# Designing a nanobody against an HxlR-family regulator from Ferroglobus

Target, a transcriptional regulator of the HxlR family from Ferroglobus: MNTTKPFSIAAEILAKKWSLIIVHLLIDGEKRFSELEKSIKDISPKVLSLTLFTLQKYGIVEREVETTSPIKVKYKLTEKGRELAKIVEEIREWSERWSNF

Starting nanobody, numbered sequentially along the chain like the target: DVQLVESGGGLVQAGGSLRVSCAASGRTFSDYDSGWFRQAPGKEREFVAAIVWIDGSTYYADSVKGRFTISRDSAKNTVYLQMNSLKPEDTAVYYCAAAQGLSFFDDDSGDAIIYWGQGTQVTVSS

Modelled complex:
Amino acid sequence: MNTTKPFSIAAEILAKKWSLIIVHLLIDGEKRFSELEKSIKDISPKVLSLTLFTLQKYGIVEREVETTSPIKVKYKLTEKGRELAKIVEEIREWSERWSNF
Amino acid sequence: DVQLVESGGGLVQAGGSLRVSCAASGRTFSDYDSGWFRQAPGKEREFVAAIVWIDGSTYYADSVKGRFTISRDSAKNTVYLQMNSLKPEDTAVYYCAAAQGLSFFDDDSGDAIIYWGQGTQVTVSS
Repeated sequence: MNTTKPFSIAAEILAKKWSLIIVHLLIDGEKRFSELEKSIKDISPKVLSLTLFTLQKYGIVEREVETTSPIKVKYKLTEKGRELAKIVEEIREWSERWSNF
Repeated sequence: DVQLVESGGGLVQAGGSLRVSCAASGRTFSDYDSGWFRQAPGKEREFVAAIVWIDGSTYYADSVKGRFTISRDSAKNTVYLQMNSLKPEDTAVYYCAAAQGLSFFDDDSGDAIIYWGQGTQVTVSS
């Protein structure tokens, strides 16, 4: 059995700070691209697009396109993404507890 | 900055076909989602078609679905709109647009950077 395979997806997602932050931001509901960009200081639009694409590829985020006028595009957590978000929140809480040295 | 130049507009008979092009200068198109919008005199600009740069997904307004095809040639830094079965209702100035994350659809995106072309006239006579 390959003992490193179960961690490879997690490593690709969790090791990148923008991925964790995006998952956290989507906990409260779906967001537009511009809302995510405004909420994340110093992220470039290109990096945001690439990160969202990675999260979509791994089934964590889905892009929802409403084609009725006016057209709207939003991002939301999948069911798999909401399970990951619980883990992300535990990481954030752990980080907060240890931020005061 | 990205500067967008449309070309290929003109006069065409109803039922005919026309292809409009949008070329970028200054920067490459390859990292931007691209779209076509159109505006007839006295009407609001309306969405026609879009293509997502990272995965090639395409979206169309209902009024053009099945008749228009958006495509991209990354090597030529150009986006195309192939318009078939043209109707007089398709008469408009066609604008190319580029943005990240399909943000040309975000209605509260005051900070979003959207690049627009100057437009090319398409006239469909009956």

The structures and outcomes below are all computed rather than measured; they are plausible model predictions, and whether any of these designs really binds is unknown.

1. The first mutant carried Q100R and D107P, both in CDR3. As a variant of the starting sequence, it was predicted to be a stronger binder of the target. Gln100 had rested against the target's Phe33 and Pro45 and hydrogen-bonded to Ser49. Arg100 gave up that hydrogen bond but kept both neighbours and added Lys46, perhaps simply because arginine is longer. Asp107 had formed salt bridges with Arg32 and Lys72, while Pro107 only grazed Arg32. That loss did not prevent a gain, though the pair cannot be separated. Both mutations were carried forward into the parent sequence.

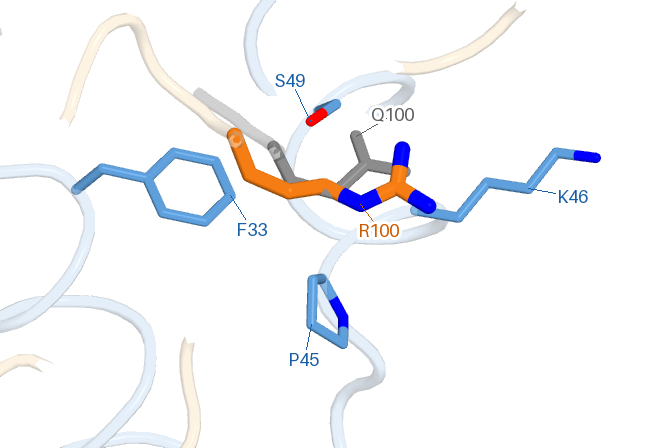
Q100R in close-up, with the old side chain in gray, the new one in orange and the target's Phe33, Pro45, Lys46 and Ser49 in blue. Here and below, any dashes link polar atoms that lie close in one sampled model; the discussion ignores those that don't recur across predictions.

2. The next mutant combined three CDR3 mutations: R100G, D106Y and D111N. Our model suggested that together they hinder recognition of the target. Gly100 kept only slight contact with Phe33 and Pro45, probably because glycine has no side chain to cover them. Asp106 had paired with Arg32 and hydrogen-bonded to Ser34; Tyr106 instead lay against Arg32 and Lys72 and hydrogen-bonded to the backbone of Val73. Asn111 gained contact with Lys38, but the binder's Asp108 lost its salt bridge with Arg32. The parent sequence stayed as it was.

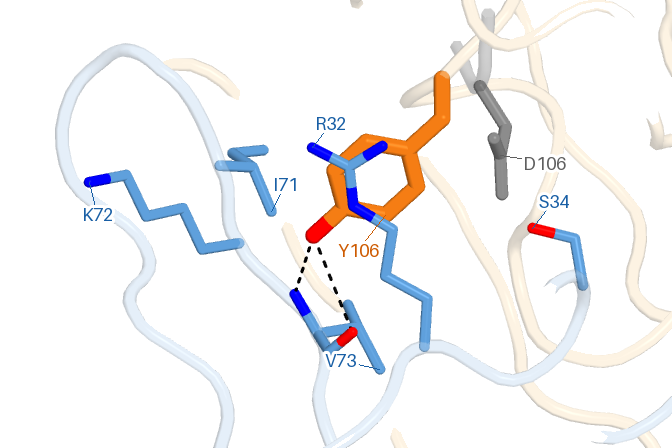
D106Y in close-up, with the target's Arg32, Ser34, Ile71, Lys72 and Val73.

3. This mutant paired V52I in CDR2 with F105E in CDR3. Binding-wise, the variant was predicted to be improved. Ile52 did what Val52 had done, sitting against the target's Arg63. The larger change was at 105, where Phe had touched only Pro70. Glu105 touched both Pro70 and Ile71, and its side chain hydrogen-bonded to the backbone of Ile71. A polar side chain may suit this spot because it can make that bond, which phenylalanine cannot. Both mutations joined the parent sequence.

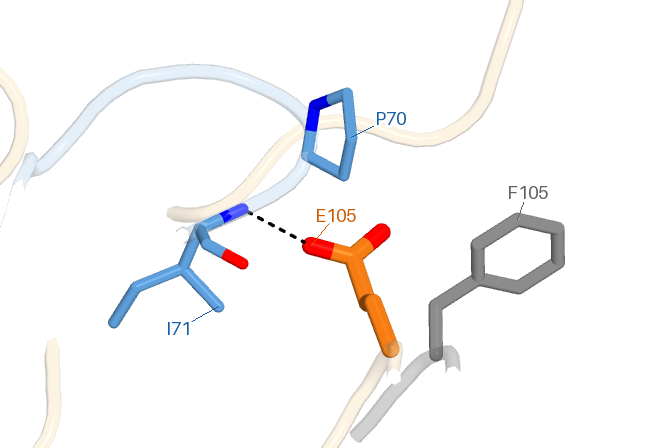
F105E in close-up, with the target's Pro70 and Ile71.

4. Here I54F in CDR2 came with F104M in CDR3. As a variant of the parent sequence, the mutant was predicted to be a much weaker binder of the target. In the parent, Ile54 sat against the target's Phe53, and Phe104 against Ile71. The model could not settle on a placement for the mutant, so there are no new contacts to compare. Phenylalanine is bulkier than isoleucine and may crowd the surface around Phe53, but either mutation could be responsible. Neither was kept.

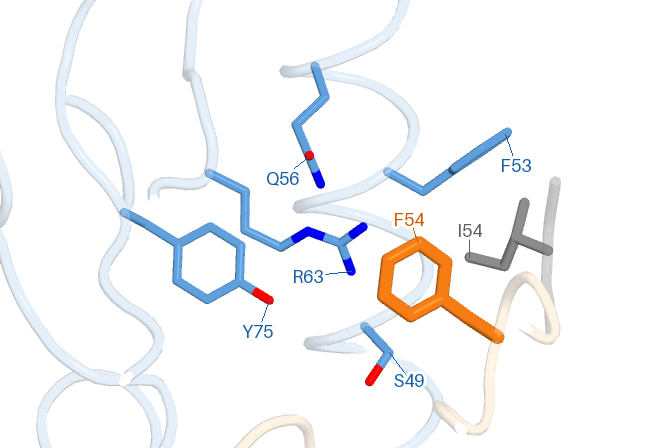
I54F in close-up, with the target's Ser49, Phe53, Gln56, Arg63 and Tyr75.

5. The mutations were I52N in CDR2 and D106E in CDR3. Our model suggested that they hinder recognition of the target. Asn52 only brushed Arg63, where Ile52 had rested firmly. Glu106 lost all lasting contact with the target, including the salt bridge with Arg32 and the hydrogen bond to Ser34 that Asp106 had made. Since glutamate has the same charge, its extra length may be what does not fit. The binder's Asp55 did form a salt bridge with Arg63, but Glu105 lost its hydrogen bond to the Ile71 backbone. The parent sequence was unchanged.

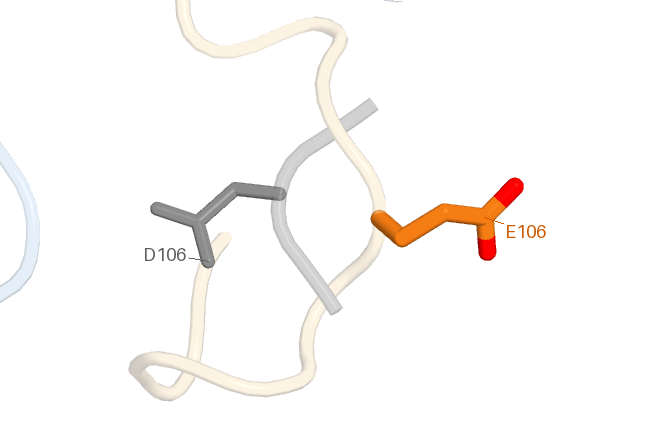
D106E in close-up, with the old binder laid onto the new pose.

6. Three CDR3 mutations came together: F104L, D108Y and I113G. Binding-wise, the variant was predicted to be badly impaired. Leu104 barely reached Ile71, which Phe104 had covered, perhaps because leucine is smaller and not aromatic. Asp108 had made a salt bridge with Arg32 and a backbone hydrogen bond to Lys38; Tyr108 made neither. Gly113 lost the contact of Ile113 with Phe33 and Pro45. Further off, Arg100 pulled away from Phe33 and Lys46. With so much changing at once, no single mutation can be blamed, and none was kept.

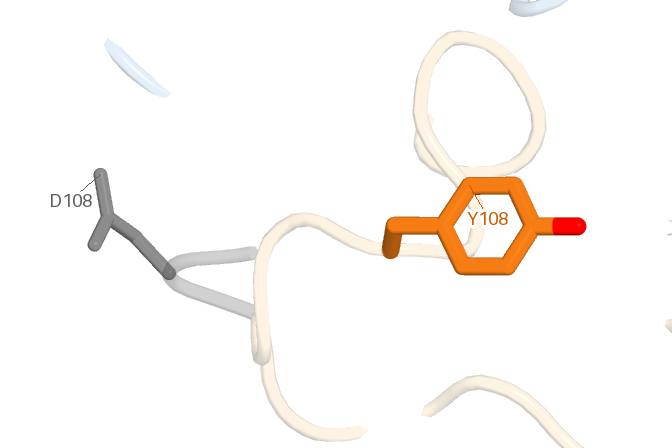
D108Y in close-up, with the old binder laid onto the new pose.

7. F104I, P107R and S109A, again all in CDR3, made up this mutant. As a variant of the parent sequence, it was predicted to be a much weaker binder of the target. Ile104, like the leucine before it, made only slight contact with Ile71. Arg107 had no lasting contact, where Pro107 had grazed Arg32; two positive charges would tend to repel each other there. Ala109 was a minor change, as Ser109 had hardly met the target. The binder's Asp31 lost its salt bridge with Lys46, and Trp53 left Leu50. The parent sequence stood.

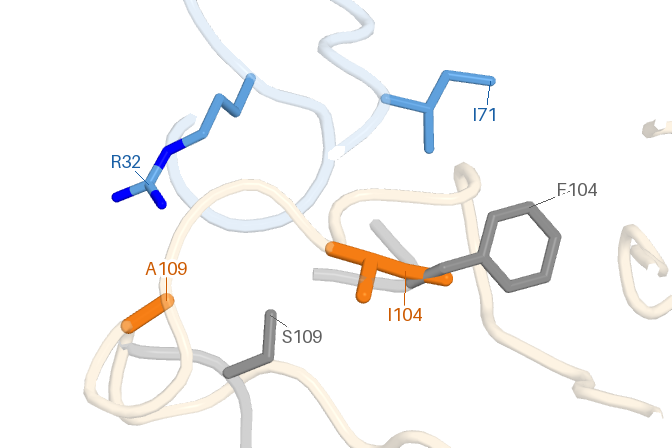
F104I and S109A in close-up, with the old binder laid onto the new pose and the target's Arg32 and Ile71.

8. This mutant carried R100I and D108Y in CDR3. Our model suggested that the pair strongly hinders recognition of the target. Ile100 still covered Phe33 and Pro45 but no longer touched Lys46, probably because it is shorter than arginine. Tyr108 kept the backbone hydrogen bond to Lys38, but without a negative charge it had no salt bridge with Arg32. Ile113 also came away from Pro45. The two mutations cannot be told apart here, and neither was carried forward.

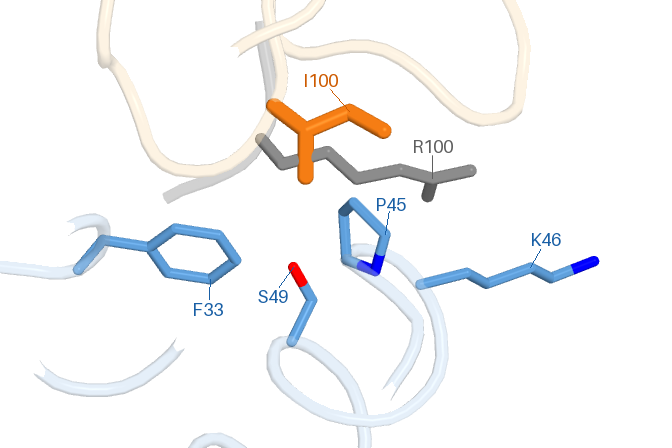
R100I in close-up, with the target's Phe33, Pro45, Lys46 and Ser49.

9. G101V and D108P, both in CDR3, were the next mutations. Binding-wise, the variant was predicted to be badly impaired. Gly101 had lightly touched several target residues, among them Phe33 and Val73. Val101 and Pro108 both moved onto Phe33, while Arg100 lost its place there. Valine's added bulk may have displaced its neighbours. Pro108 made neither the salt bridge with Arg32 nor the backbone hydrogen bond to Lys38, and Glu105 lost its contacts with Ile71. New polar contacts from Asp55 to Arg63 and from Ser109 to Glu37 did not make up for this. The parent sequence remained.

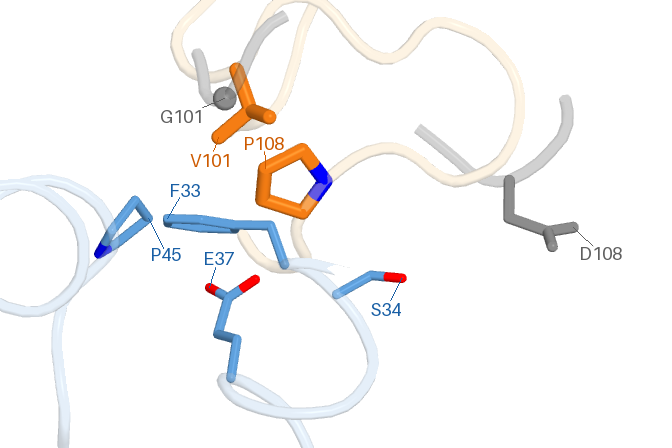
G101V and D108P in close-up, with the old binder laid onto the new pose and the target's Phe33, Ser34, Glu37 and Pro45.

10. This mutant joined D55R in CDR2 to S103H and E105L in CDR3. As a variant of the parent sequence, it was predicted to be a much weaker binder of the target. Asp55 had sat against Phe53, Ser103 had skimmed Phe33, and Glu105 had held Pro70 and Ile71. No reliable placement emerged for the mutant, so its contacts cannot be read. One possible cause is Arg55, which puts a positive charge in the neighbourhood of the target's Arg63. The parent sequence was left alone.

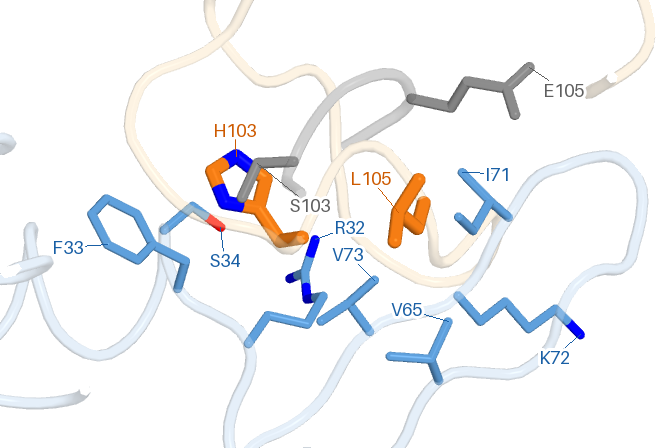
S103H and E105L in close-up, with the variant laid onto the earlier design's pose and nearby target residues including Arg32, Phe33, Ile71 and Val73.

11. The mutations were R100Y and D108N, both in CDR3. Our model suggested that they do not affect recognition of the target. Tyr100 covered Phe33, Pro45 and Lys46 as Arg100 had, and reached Ser49 too. Asn108 kept the backbone hydrogen bond to Lys38 but, being neutral, lost the salt bridge with Arg32. The broad contact of the large aromatic Tyr100 may have offset that loss. With no predicted gain, the parent sequence kept Arg100 and Asp108.

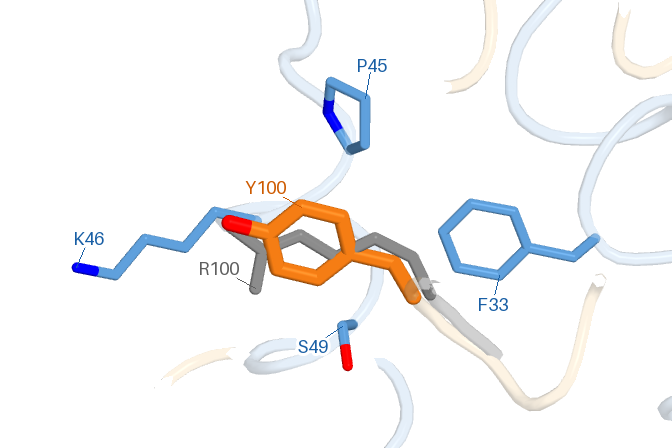
R100Y in close-up, with the target's Phe33, Pro45, Lys46 and Ser49.

12. I52S in CDR2 was combined with S103I in CDR3. Binding-wise, the variant was predicted to be badly impaired. Ile52 had rested against Arg63, a contact that a small serine is poorly built to replace. Ser103 had only skimmed Phe33, and isoleucine is considerably larger. The model gave no dependable placement for this mutant, so the blame cannot be divided between the two positions. Both mutations were dropped.

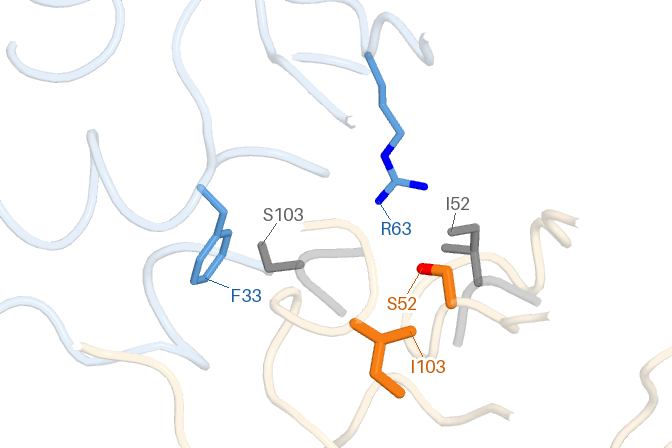
I52S and S103I in close-up, with the target's Phe33 and Arg63.

13. This CDR3 pair was G101Y and E105V. As a variant of the parent sequence, the mutant was predicted to be a much weaker binder of the target. Tyr101 gained contact with Pro45 and Lys46, and Val105 still touched Ile71. However, valine's side chain cannot hydrogen-bond, so the bond from Glu105 to the Ile71 backbone was gone, which may be part of the cost. Elsewhere, Asp31 lost its salt bridge with Lys46, Phe47 its backbone hydrogen bond to Ser69, and Trp53 its contact with Leu50. Neither mutation was kept.

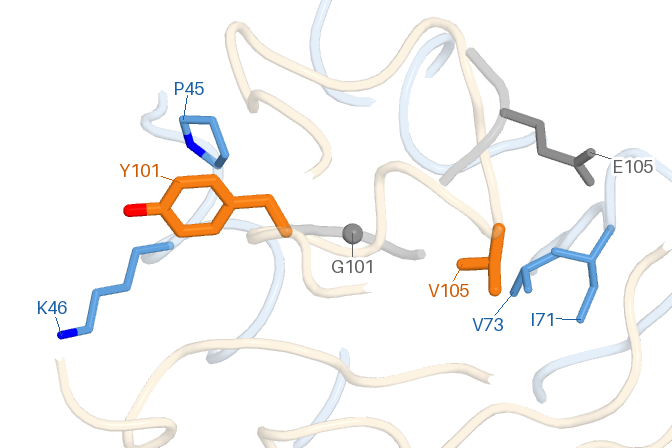
G101Y and E105V in close-up, with the old binder laid onto the new pose and the target's Pro45, Lys46, Ile71 and Val73.

14. D31E in CDR1 and D55Y in CDR2 came next. Our model suggested that they strongly hinder recognition of the target. Glu31 kept the salt bridge with Lys46. Tyr55 looked well placed, touching Phe53, Gln56 and Arg63 and hydrogen-bonding to Gln56. Yet the whole binder shifted, possibly to make room for the bulky tyrosine. In the new position Arg100 lost Phe33 and Pro45, and Tyr60 lost its backbone hydrogen bond to Thr67. The parent sequence stayed in place.

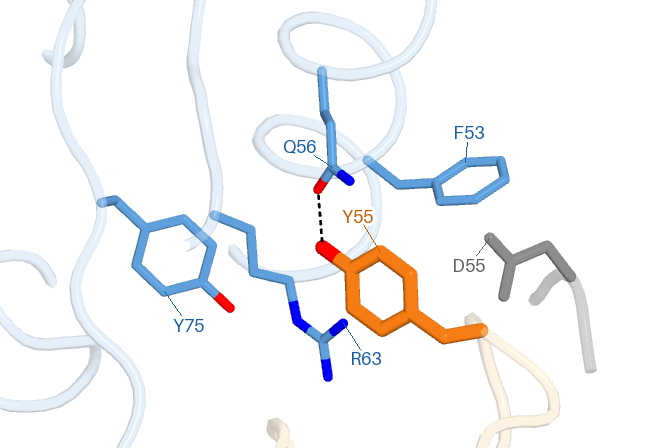
D55Y in close-up, with the target's Phe53, Gln56, Arg63 and Tyr75.

15. G101Q and L102Y, neighbours in CDR3, made up this mutant. Binding-wise, the variant was predicted to be badly impaired. Leu102 had sat against Arg63 and Val73, with Gly101 close to the surface beside it. The model found no trustworthy placement for the mutant. Glutamine is much larger than glycine and may not fit so close to the target, but the tyrosine could matter as much. The parent sequence carried on unchanged.

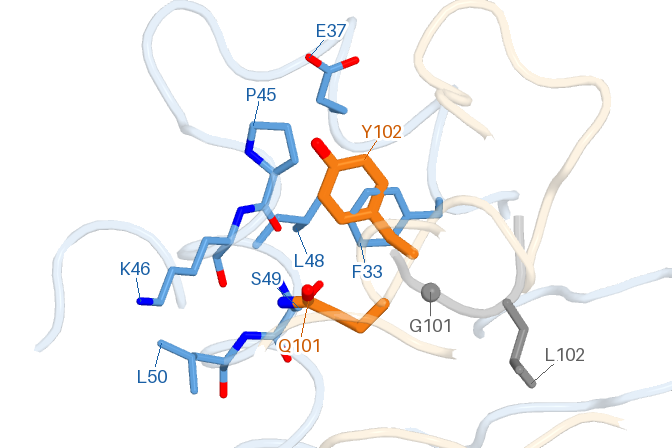
G101Q and L102Y in close-up, with the variant laid onto the earlier design's pose and nearby target residues including Phe33, Pro45, Lys46 and Ser49.

16. This mutant carried S57D in CDR2 with I113D and I114K in CDR3. As a variant of the parent sequence, it was predicted to be a stronger binder of the target. The contacts do not explain why. Asp57 merely grazed Arg63, and Lys114, like Ile114 before it, had no lasting contact. Asp113 gave up the contact of Ile113 with Phe33 and Pro45 and sat near Glu37, whose like charge should be mildly unfavorable. All three mutations were carried into the parent sequence.

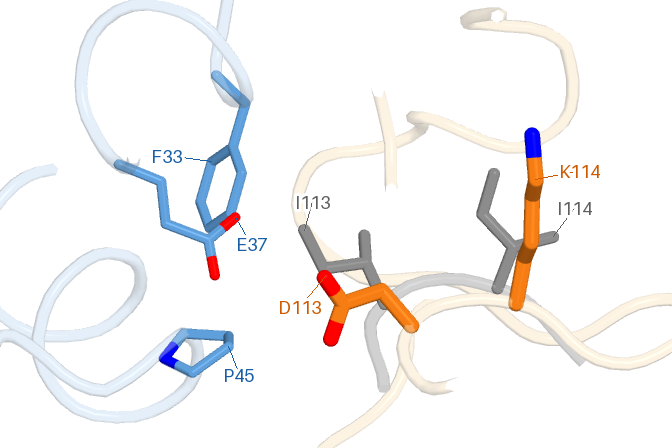
I113D and I114K in close-up, with the target's Phe33, Glu37 and Pro45.

17. Both mutations here, I52V and D57S, restored the starting residues in CDR2. Our model suggested that they do not affect recognition of the target. Val52 rested against Arg63 just as Ile52 had. Ser57 hydrogen-bonded to Arg63, where Asp57 had only grazed it. The two hydrophobic residues at 52 are close in size and character, which may be why they were interchangeable. The parent sequence kept Ile52 and Asp57.

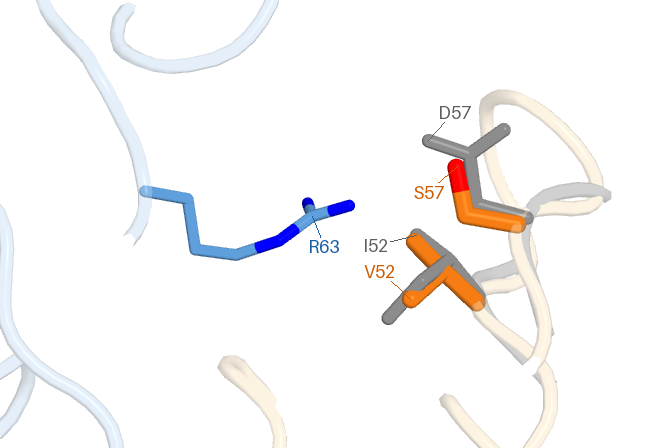
I52V and D57S in close-up, with the target's Arg63.

18. D31Q in CDR1 was paired with D55F in CDR2. Binding-wise, the variant was predicted to be impaired. Gln31 still touched Lys46 and Phe55 still covered Phe53, so the main contacts survived. But glutamine is neutral, and a weaker attraction to the positive Lys46 may have contributed. Nearby, Ile54 lost its contact with Leu50. Neither mutation was adopted.

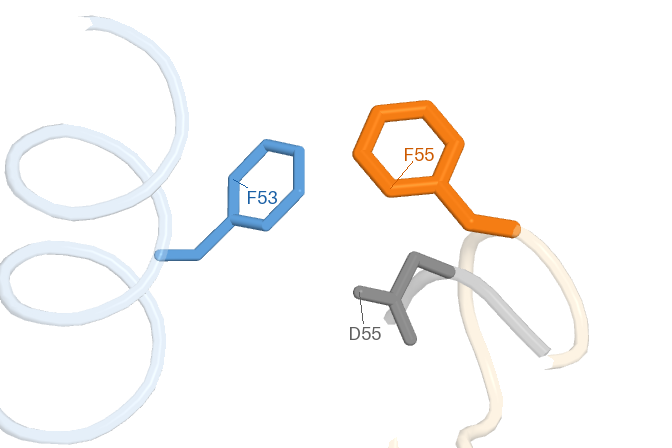
D55F in close-up, with the target's Phe53.

The best design overall was therefore the parent sequence from mutant 16, which carries V52I, S57D, Q100R, F105E, D107P, I113D and I114K. It was predicted to bind far better than the starting nanobody.

Final nanobody: DVQLVESGGGLVQAGGSLRVSCAASGRTFSDYDSGWFRQAPGKEREFVAAIIWIDGDTYYADSVKGRFTISRDSAKNTVYLQMNSLKPEDTAVYYCAAARGLSFEDPDSGDADKYWGQGTQVTVSS

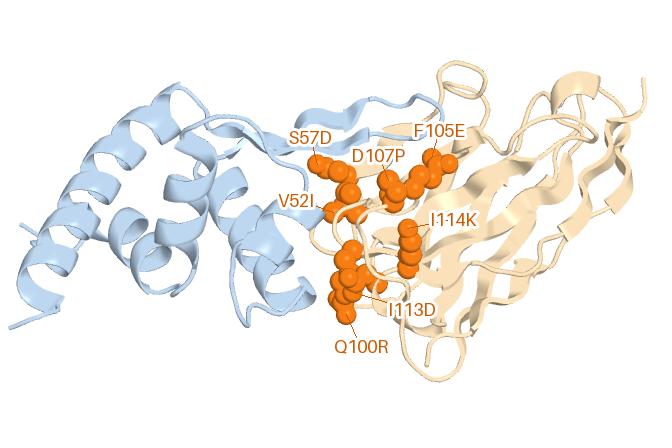
The whole final complex, with the target in pale blue, the binder in pale orange and the side chains that differ from the start as orange spheres.

## What this target wants from a binder

The predictions favor a CDR3 that grips the target through a few well-matched side chains. Position 100 should reach over Phe33, Pro45 and Lys46: arginine served well, tyrosine looked equivalent, and the mutants with glycine or isoleucine fell behind. Position 105 favors glutamate, which can hydrogen-bond to the Ile71 backbone; leucine and valine appeared only in much weaker mutants. Aspartate at 106 pairs with Arg32 and Ser34, and neither tyrosine nor the longer glutamate replaced it well. Aspartate at 108 also pairs with Arg32. Asparagine was tolerated there alongside Tyr100, while tyrosine and proline came with large losses.

In CDR2, position 52 wants a valine or isoleucine against Arg63, not a small polar residue. Ile54 and Trp53 cover the helix around Ser49 and Leu50, with Ile54 also meeting Phe53. Aspartate remains the safest choice at 31 and 55, although those two were mostly changed together.

It seems best to avoid bulk at Gly101 and Ser103, smaller replacements for Phe104, and arginine at 107. These cautions all come from combined mutations, so they are leads rather than rules. Nor should a single new contact be trusted: the salt bridge between Asp55 and Arg63 returned in several weaker mutants. Finally, the gain that came with S57D, I113D and I114K has no clear explanation in the contacts, and serine did as well as aspartate at 57 when tested with I52V.